Q: The target is a helix-turn-helix domain-containing protein, with this sequence: MTAITNVGDFVVALPPRDIWLTDEQAATFLSYSLVHFKSHVICLGDFPAPRYIMANSKGRRWNLESISKWLRNRPETTKKVVGRPRKI

The starting binder is a nanobody, numbered sequentially along its chain: QLQLQESGPGLVKPSETLSLTCTVSGGSVSSRYDWWGWIRQPPGKGLEWIGHIFYNGKANYNPSLENRVTISVDTSKNQFSLKLSSVTAADTAVYYCARDSFDEYTLEDEFYRGQGTLVTVSS

Here is the predicted structure of the unmutated complex.
Amino acid sequence: MTAITNVGDFVVALPPRDIWLTDEQAATFLSYSLVHFKSHVICLGDFPAPRYIMANSKGRRWNLESISKWLRNRPETTKKVVGRPRKI
Amino acid sequence: QLQLQESGPGLVKPSETLSLTCTVSGGSVSSRYDWWGWIRQPPGKGLEWIGHIFYNGKANYNPSLENRVTISVDTSKNQFSLKLSSVTAADTAVYYCARDSFDEYTLEDEFYRGQGTLVTVSS
Repeated sequence: MTAITNVGDFVVALPPRDIWLTDEQAATFLSYSLVHFKSHVICLGDFPAPRYIMANSKGRRWNLESISKWLRNRPETTKKVVGRPRKI
Repeated sequence: QLQLQESGPGLVKPSETLSLTCTVSGGSVSSRYDWWGWIRQPPGKGLEWIGHIFYNGKANYNPSLENRVTISVDTSKNQFSLKLSSVTAADTAVYYCARDSFDEYTLEDEFYRGQGTLVTVSS
């Protein structure tokens, strides 16, 4: 595993459990608009809890591993957000 | 004009439950864009997020407190509340209720905090 470059373009590979996303990054990762993410997705009962580095939504961070697991475990129950029925 | 007013006892004995209520006026706790939260500031320290609730009942809590904290919303009274069980002196702080709002047109978050209420945990 090689993840070291020079200082100006230093890249570090982190495991998903150590990657914390902003609202914008999490929405992008899940392929949702920011509006849909903030107004609908994060209020779903099974959506993972965030961590706060500040006492407001600007300090809100989402664990990449947690939201990835959430995504993997959903397809069987939520047909209305997957688009058209598979009848072809 | 939104107003958030904290109410509850200012003195709580160790091992008891701290209970606060936030009364909202000039807005509705049933808003689809708002999270209703509690934060606190221990003397001489920074602000600590306690948790928040959406009107459908979904709540998220600071992991360091989640075993002791419950936030609830009462839409009929336009109020939300905090219960923090098994308090110790470390729970002495100024407690604030807050609205964390998202404006879908400007794509900006707006944060509004009440005046705060000091809660002292003491024998």

A: All structures and binding outcomes here are predicted by computation, not measured in a laboratory.

Q: What does the first trial, Asn56Leu + Phe102Ile in the binder's CDR2 and CDR3, do?

A: It is expected to hurt binding badly. Binder Asn56 starts out hydrogen-bonded to the backbone of target Cys43, and binder Phe102 rests against target Val35 and Lys38. Leucine's side chain cannot make that bond, and isoleucine has no flat ring. The variant has no reliable bound position, and either edit could be responsible.

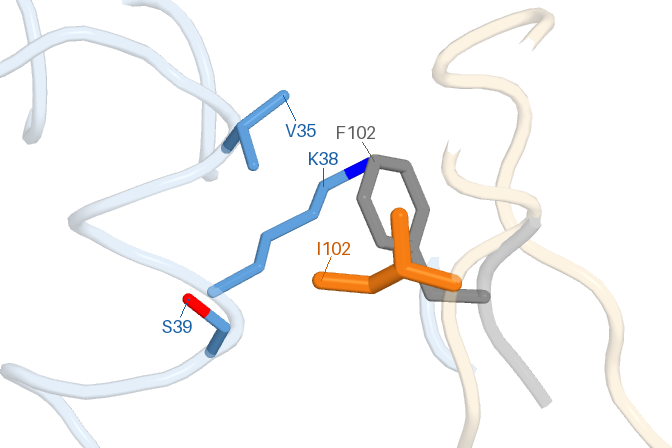
Phe102Ile is shown with the old side chain in gray, the new one in orange, and target Val35, Lys38 and Ser39 in blue. Only one of the repeated predictions is pictured each time, with dashes for its possible hydrogen bonds; some don't hold up in repeat predictions, and the text doesn't count them.

Q: How about Tyr33Thr + Phe102Leu, in CDR1 and CDR3?

A: This variant is far less likely to bind, by the model. The edits remove two rings from one target helix, where binder Tyr33 meets target Ser39 and Phe102 lies nearby. No dependable complex emerges, so their effects cannot be separated.

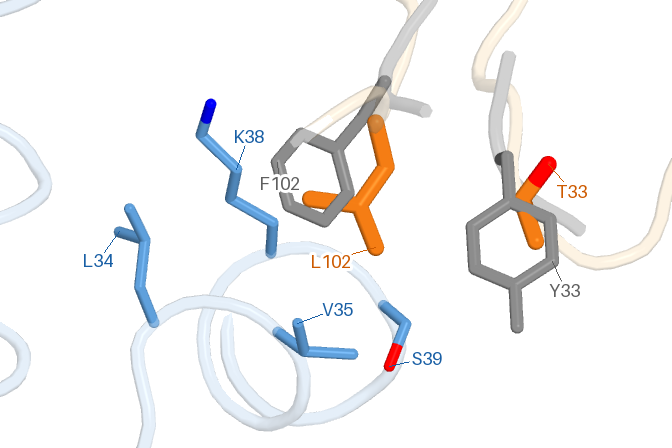
Tyr33Thr + Phe102Leu appears with target Leu34, Val35, Lys38 and Ser39.

Q: What happens with Lys58Val in CDR2?

A: It is predicted to diminish binding sharply. Binder Lys58 lies along target Cys43 and Leu44 and hydrogen-bonds to the backbone of Leu44 and Phe47. Valine is short and has no side-chain donor, which may be why the model cannot place the variant with confidence.

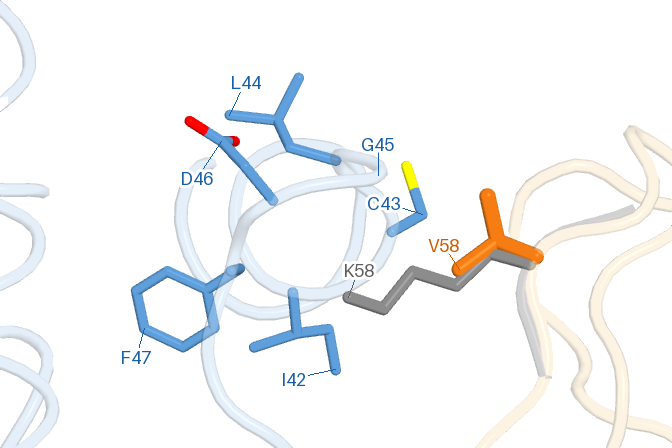
Lys58Val is laid onto the earlier pose beside target Ile42 through Phe47.

Q: And Phe102Tyr by itself?

A: A large reduction in affinity is expected. Tyrosine adds only a hydroxyl to the ring that meets target Val35 and Lys38, yet the binder's placement becomes uncertain. Perhaps this spot cannot accommodate the extra length or polarity.

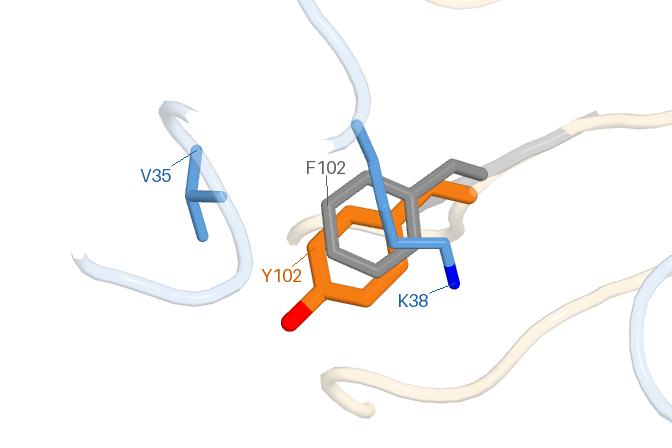
Phe102Tyr is shown with target Val35 and Lys38.

Q: What does Tyr33Lys do in CDR1?

A: It is expected to help binding, and it enters the working design. Tyrosine touches target Ser39, whereas lysine makes no lasting contact with the target. The ring therefore seems dispensable, but the contacts do not explain the gain.

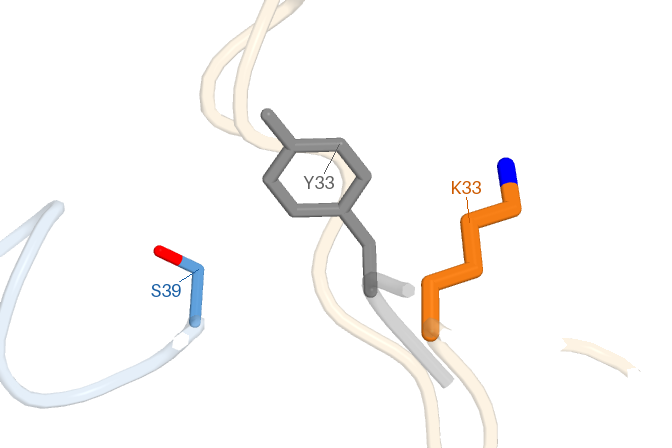
Tyr33Lys is shown with target Ser39.

Q: How does Phe54Leu + Asp109Tyr, in CDR2 and CDR3, fare?

A: By the model, binding becomes much less likely, with no trustworthy pose. In the working design, Phe54 sits against target Cys43, and Asp109 forms a salt bridge with target Lys38. Losing that charge pair is a plausible cause, though the smaller leucine may contribute.

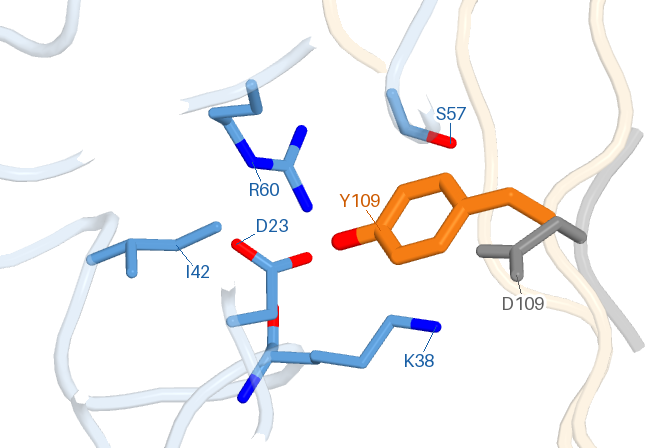
Asp109Tyr is laid onto the earlier pose near target Asp23, Lys38, Ser57 and Arg60.

Q: What about Asn56Asp in the binder's CDR2?

A: This is expected to reduce affinity greatly, and the complex becomes uncertain. Aspartate has nearly asparagine's shape, but it is charged and cannot donate a side-chain hydrogen bond. The link to the backbone of target Cys43 may need a donor, which the earlier leucine also lacks.

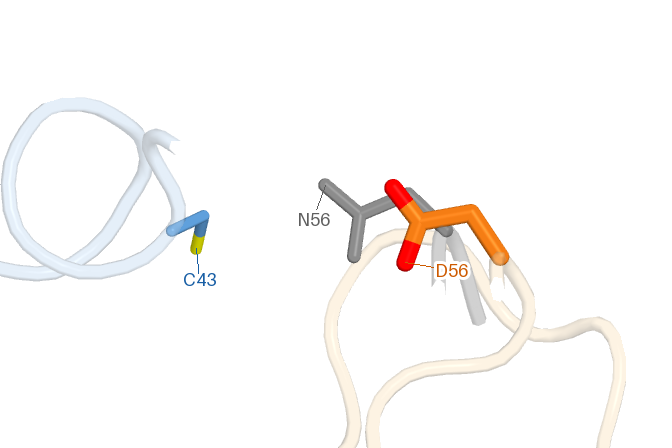
Asn56Asp is overlaid on the earlier pose next to target Cys43.

Q: What comes of Glu108Asp in CDR3?

A: It is predicted to diminish binding severely. The edit keeps the charge and shortens the side chain by one carbon. Neither version contacts the target steadily, so the interface offers no explanation.

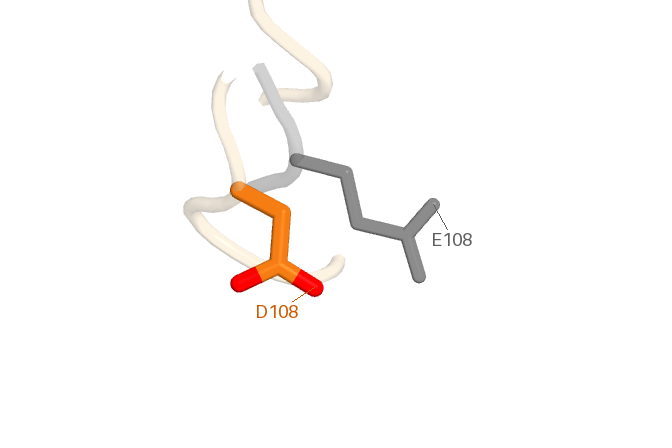
Glu108Asp is shown with no target residue close enough to draw.

Q: And His52Met + Phe111Thr, in CDR2 and CDR3?

A: Together they are expected to hurt binding a great deal. Methionine still touches target Tyr52 but loses histidine's hydrogen bond to it. Binder Phe111 rests on target Ala55 and Asn56, while the smaller threonine only grazes that loop.

Elsewhere, binder Trp35 moves from target Ile42 and Cys43 to Ala49 and Pro50, and binder Asn56 switches its backbone partner from target Cys43 to Gly45. This suggests a shifted fit, which cannot be assigned to either edit alone.

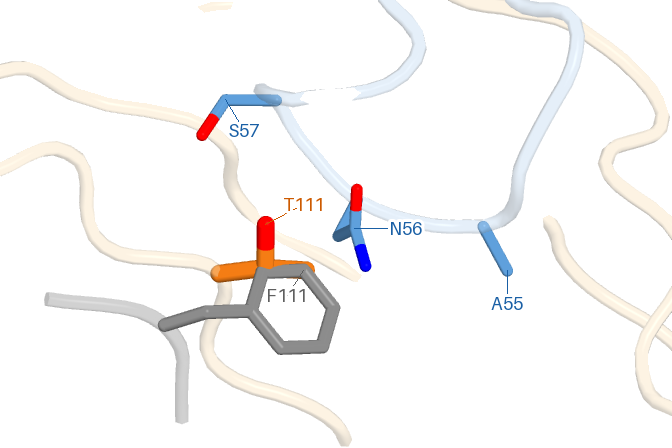
Phe111Thr appears with target Ala55, Asn56 and Ser57.

Q: What is the effect of Asp100Glu in CDR3?

A: It is predicted to boost binding, and it joins Tyr33Lys in the working design. Aspartate lies against target Ser57, whereas glutamate touches and hydrogen-bonds to target Tyr52 and forms a salt bridge with target Arg60. The extra carbon probably brings the acid within reach of these partners. The gain comes despite binder Lys58 losing contact with target Cys43.

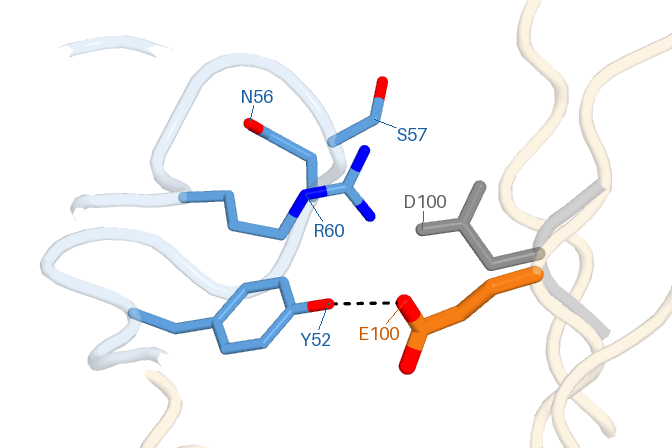
Asp100Glu is shown with target Tyr52, Asn56, Ser57 and Arg60.

Q: How does Leu107Asp, in the same loop, turn out?

A: The model makes this variant far less likely to bind and finds no convincing placement. Leucine only brushes target Val35, so lost contact explains little. Another acid beside binder Glu108 and Asp109 might disturb the loop through repulsion.

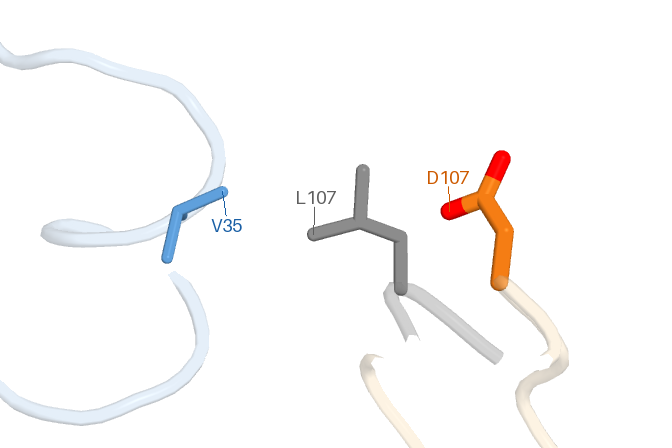
Leu107Asp is laid onto the earlier pose near target Val35.

Q: What about Asn60Tyr + Phe102Trp, in CDR2 and CDR3?

A: The pair is expected to reduce affinity steeply, leaving no reliable pose. Binder Asn60 fits against target Ala49 and Pro50, and Phe102 now meets target Val35, Lys38 and Ser39. Both replacements are bulkier, so crowding at either site is possible.

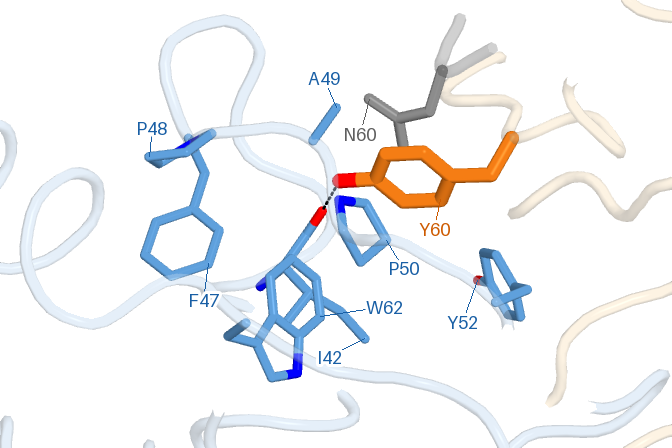
Asn60Tyr is shown among target residues including Ala49, Pro50, Tyr52 and Trp62.

Q: What does Asp103Asn do in CDR3?

A: It is expected to hurt binding. Neither residue has a steady target partner, but neighboring Phe102 loses its contact with target Ser39. The negative charge may help position the loop.

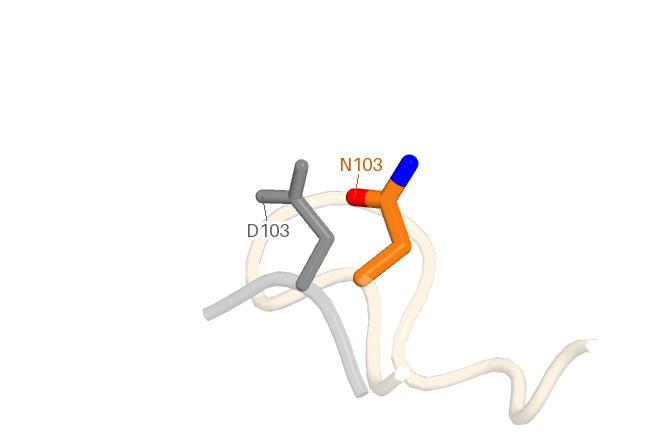
Asp103Asn appears with no target residue near enough to draw.

Q: And Phe111Tyr, further along CDR3?

A: Binding is less likely, by the model. Tyrosine keeps the contacts with target Ala55 and Asn56 and adds a hydrogen bond to the Ala55 backbone. Binder His52 gains a bond to target Tyr52, and binder Glu104 reaches target Val35 and Ser39, while binder Phe102 loses Ser39. These changes do not clearly explain the decline, and they show that extra hydrogen bonds need not improve a design.

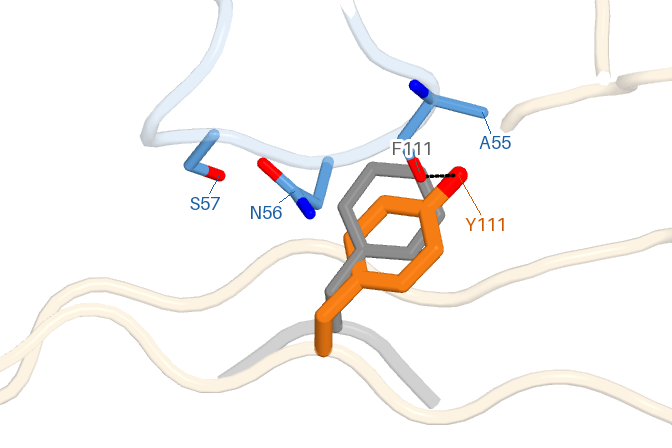
Phe111Tyr is shown beside target Ala55, Asn56 and Ser57.

Q: How does Asn60His fare in CDR2?

A: It is predicted to diminish binding greatly. Histidine meets target Pro50 and Tyr52 instead of Ala49 and Pro50. Binder His52 loses its packing against target Tyr52, and binder Glu100 loses its hydrogen bond to that residue. The larger ring may disrupt this cluster, at a cost that new contacts elsewhere do not repay.

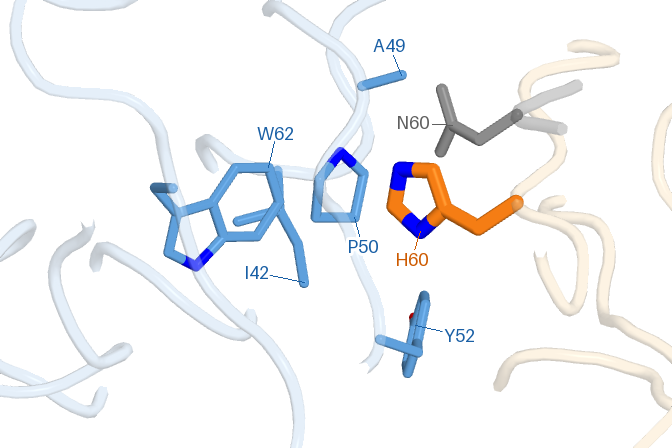
Asn60His appears with target Ile42, Ala49, Pro50, Tyr52 and Trp62.

Q: What happens with Trp35Ser + Glu108Asp, in CDR1 and CDR3?

A: This combination is expected to enhance affinity, and both edits enter the working design. Serine gives up tryptophan's contacts with target Ile42 and Cys43, but binder Phe54 now reaches Ile42 and binder Lys58 regains Cys43. Binder Asp108 just skims target Lys38. Target Tyr52 hydrogen-bonds to binder His52 instead of Glu100, and binder Phe111 loses target Ala55.

Removing the bulky ring may let CDR2 settle against the target. However, Glu108Asp alone is predicted to hurt an earlier design and Trp35Ser is not tried alone, so the credit belongs to the pair.

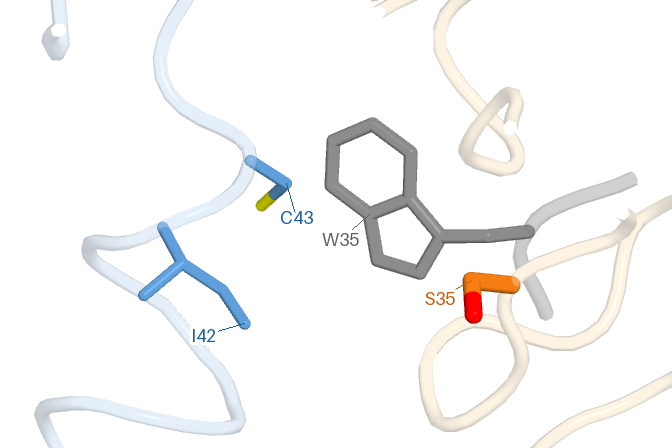
Trp35Ser is shown with target Ile42 and Cys43.

Q: What about Asn60Met + Leu107Asp, in CDR2 and CDR3?

A: These edits are expected to hurt binding heavily, and no credible complex results. Methionine lengthens the side chain at target Ala49 and Pro50, while aspartate replaces a leucine in light contact with target Leu34, Val35 and Lys38. Leu107Asp already fares poorly alone, so methionine's share is unclear.

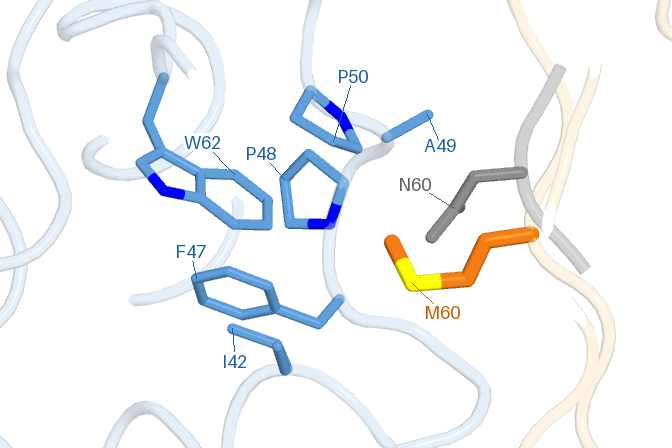
Asn60Met is shown among target residues including Phe47, Ala49, Pro50 and Trp62.

Q: Which design is best overall?

A: The one carrying Tyr33Lys + Trp35Ser + Asp100Glu + Glu108Asp. By the model, it is far more likely to bind than the starting nanobody, though confidence in its interface is only moderate.

Its sequence is: QLQLQESGPGLVKPSETLSLTCTVSGGSVSSRKDSWGWIRQPPGKGLEWIGHIFYNGKANYNPSLENRVTISVDTSKNQFSLKLSSVTAADTAVYYCARESFDEYTLDDEFYRGQGTLVTVSS

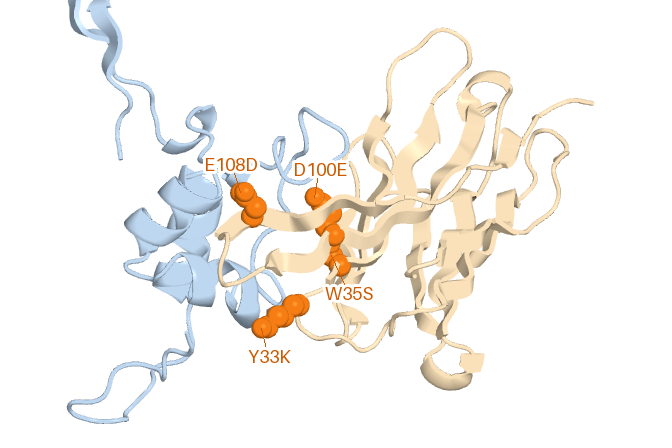
The whole final complex shows the target in pale blue and the binder in pale orange, with side chains that differ from the start as orange spheres.

Q: What does this target want from a binder?

A: The predictions favor a CDR2 that combines close packing with hydrogen bonds. Binder Phe54 covers target Ile42 and Cys43, while binder Asn56 and Lys58 offer donors to the target backbone at Cys43, Leu44 and Phe47. A compact Asn60 suits target Ala49 and Pro50, and His52 bonds to target Tyr52. The binder's hydrophobic framework residues Ile39, Leu47 and Trp49 gather around target Ala55.

In CDR3, they favor phenylalanine at 102, against target Val35 and Lys38, and at 111, against target Asn56. They also favor acids at 100 and 109. In the final complex, binder Glu100 hydrogen-bonds to target Ser57, and it is Asp109 that pairs with target Lys38 and Arg60. CDR1 appears able to do without its rings at 33 and 35.

The predictions argue against removing CDR2's donors, enlarging binder position 60, adding a hydroxyl to Phe102 or Phe111, putting aspartate at 107, or neutralizing Asp103.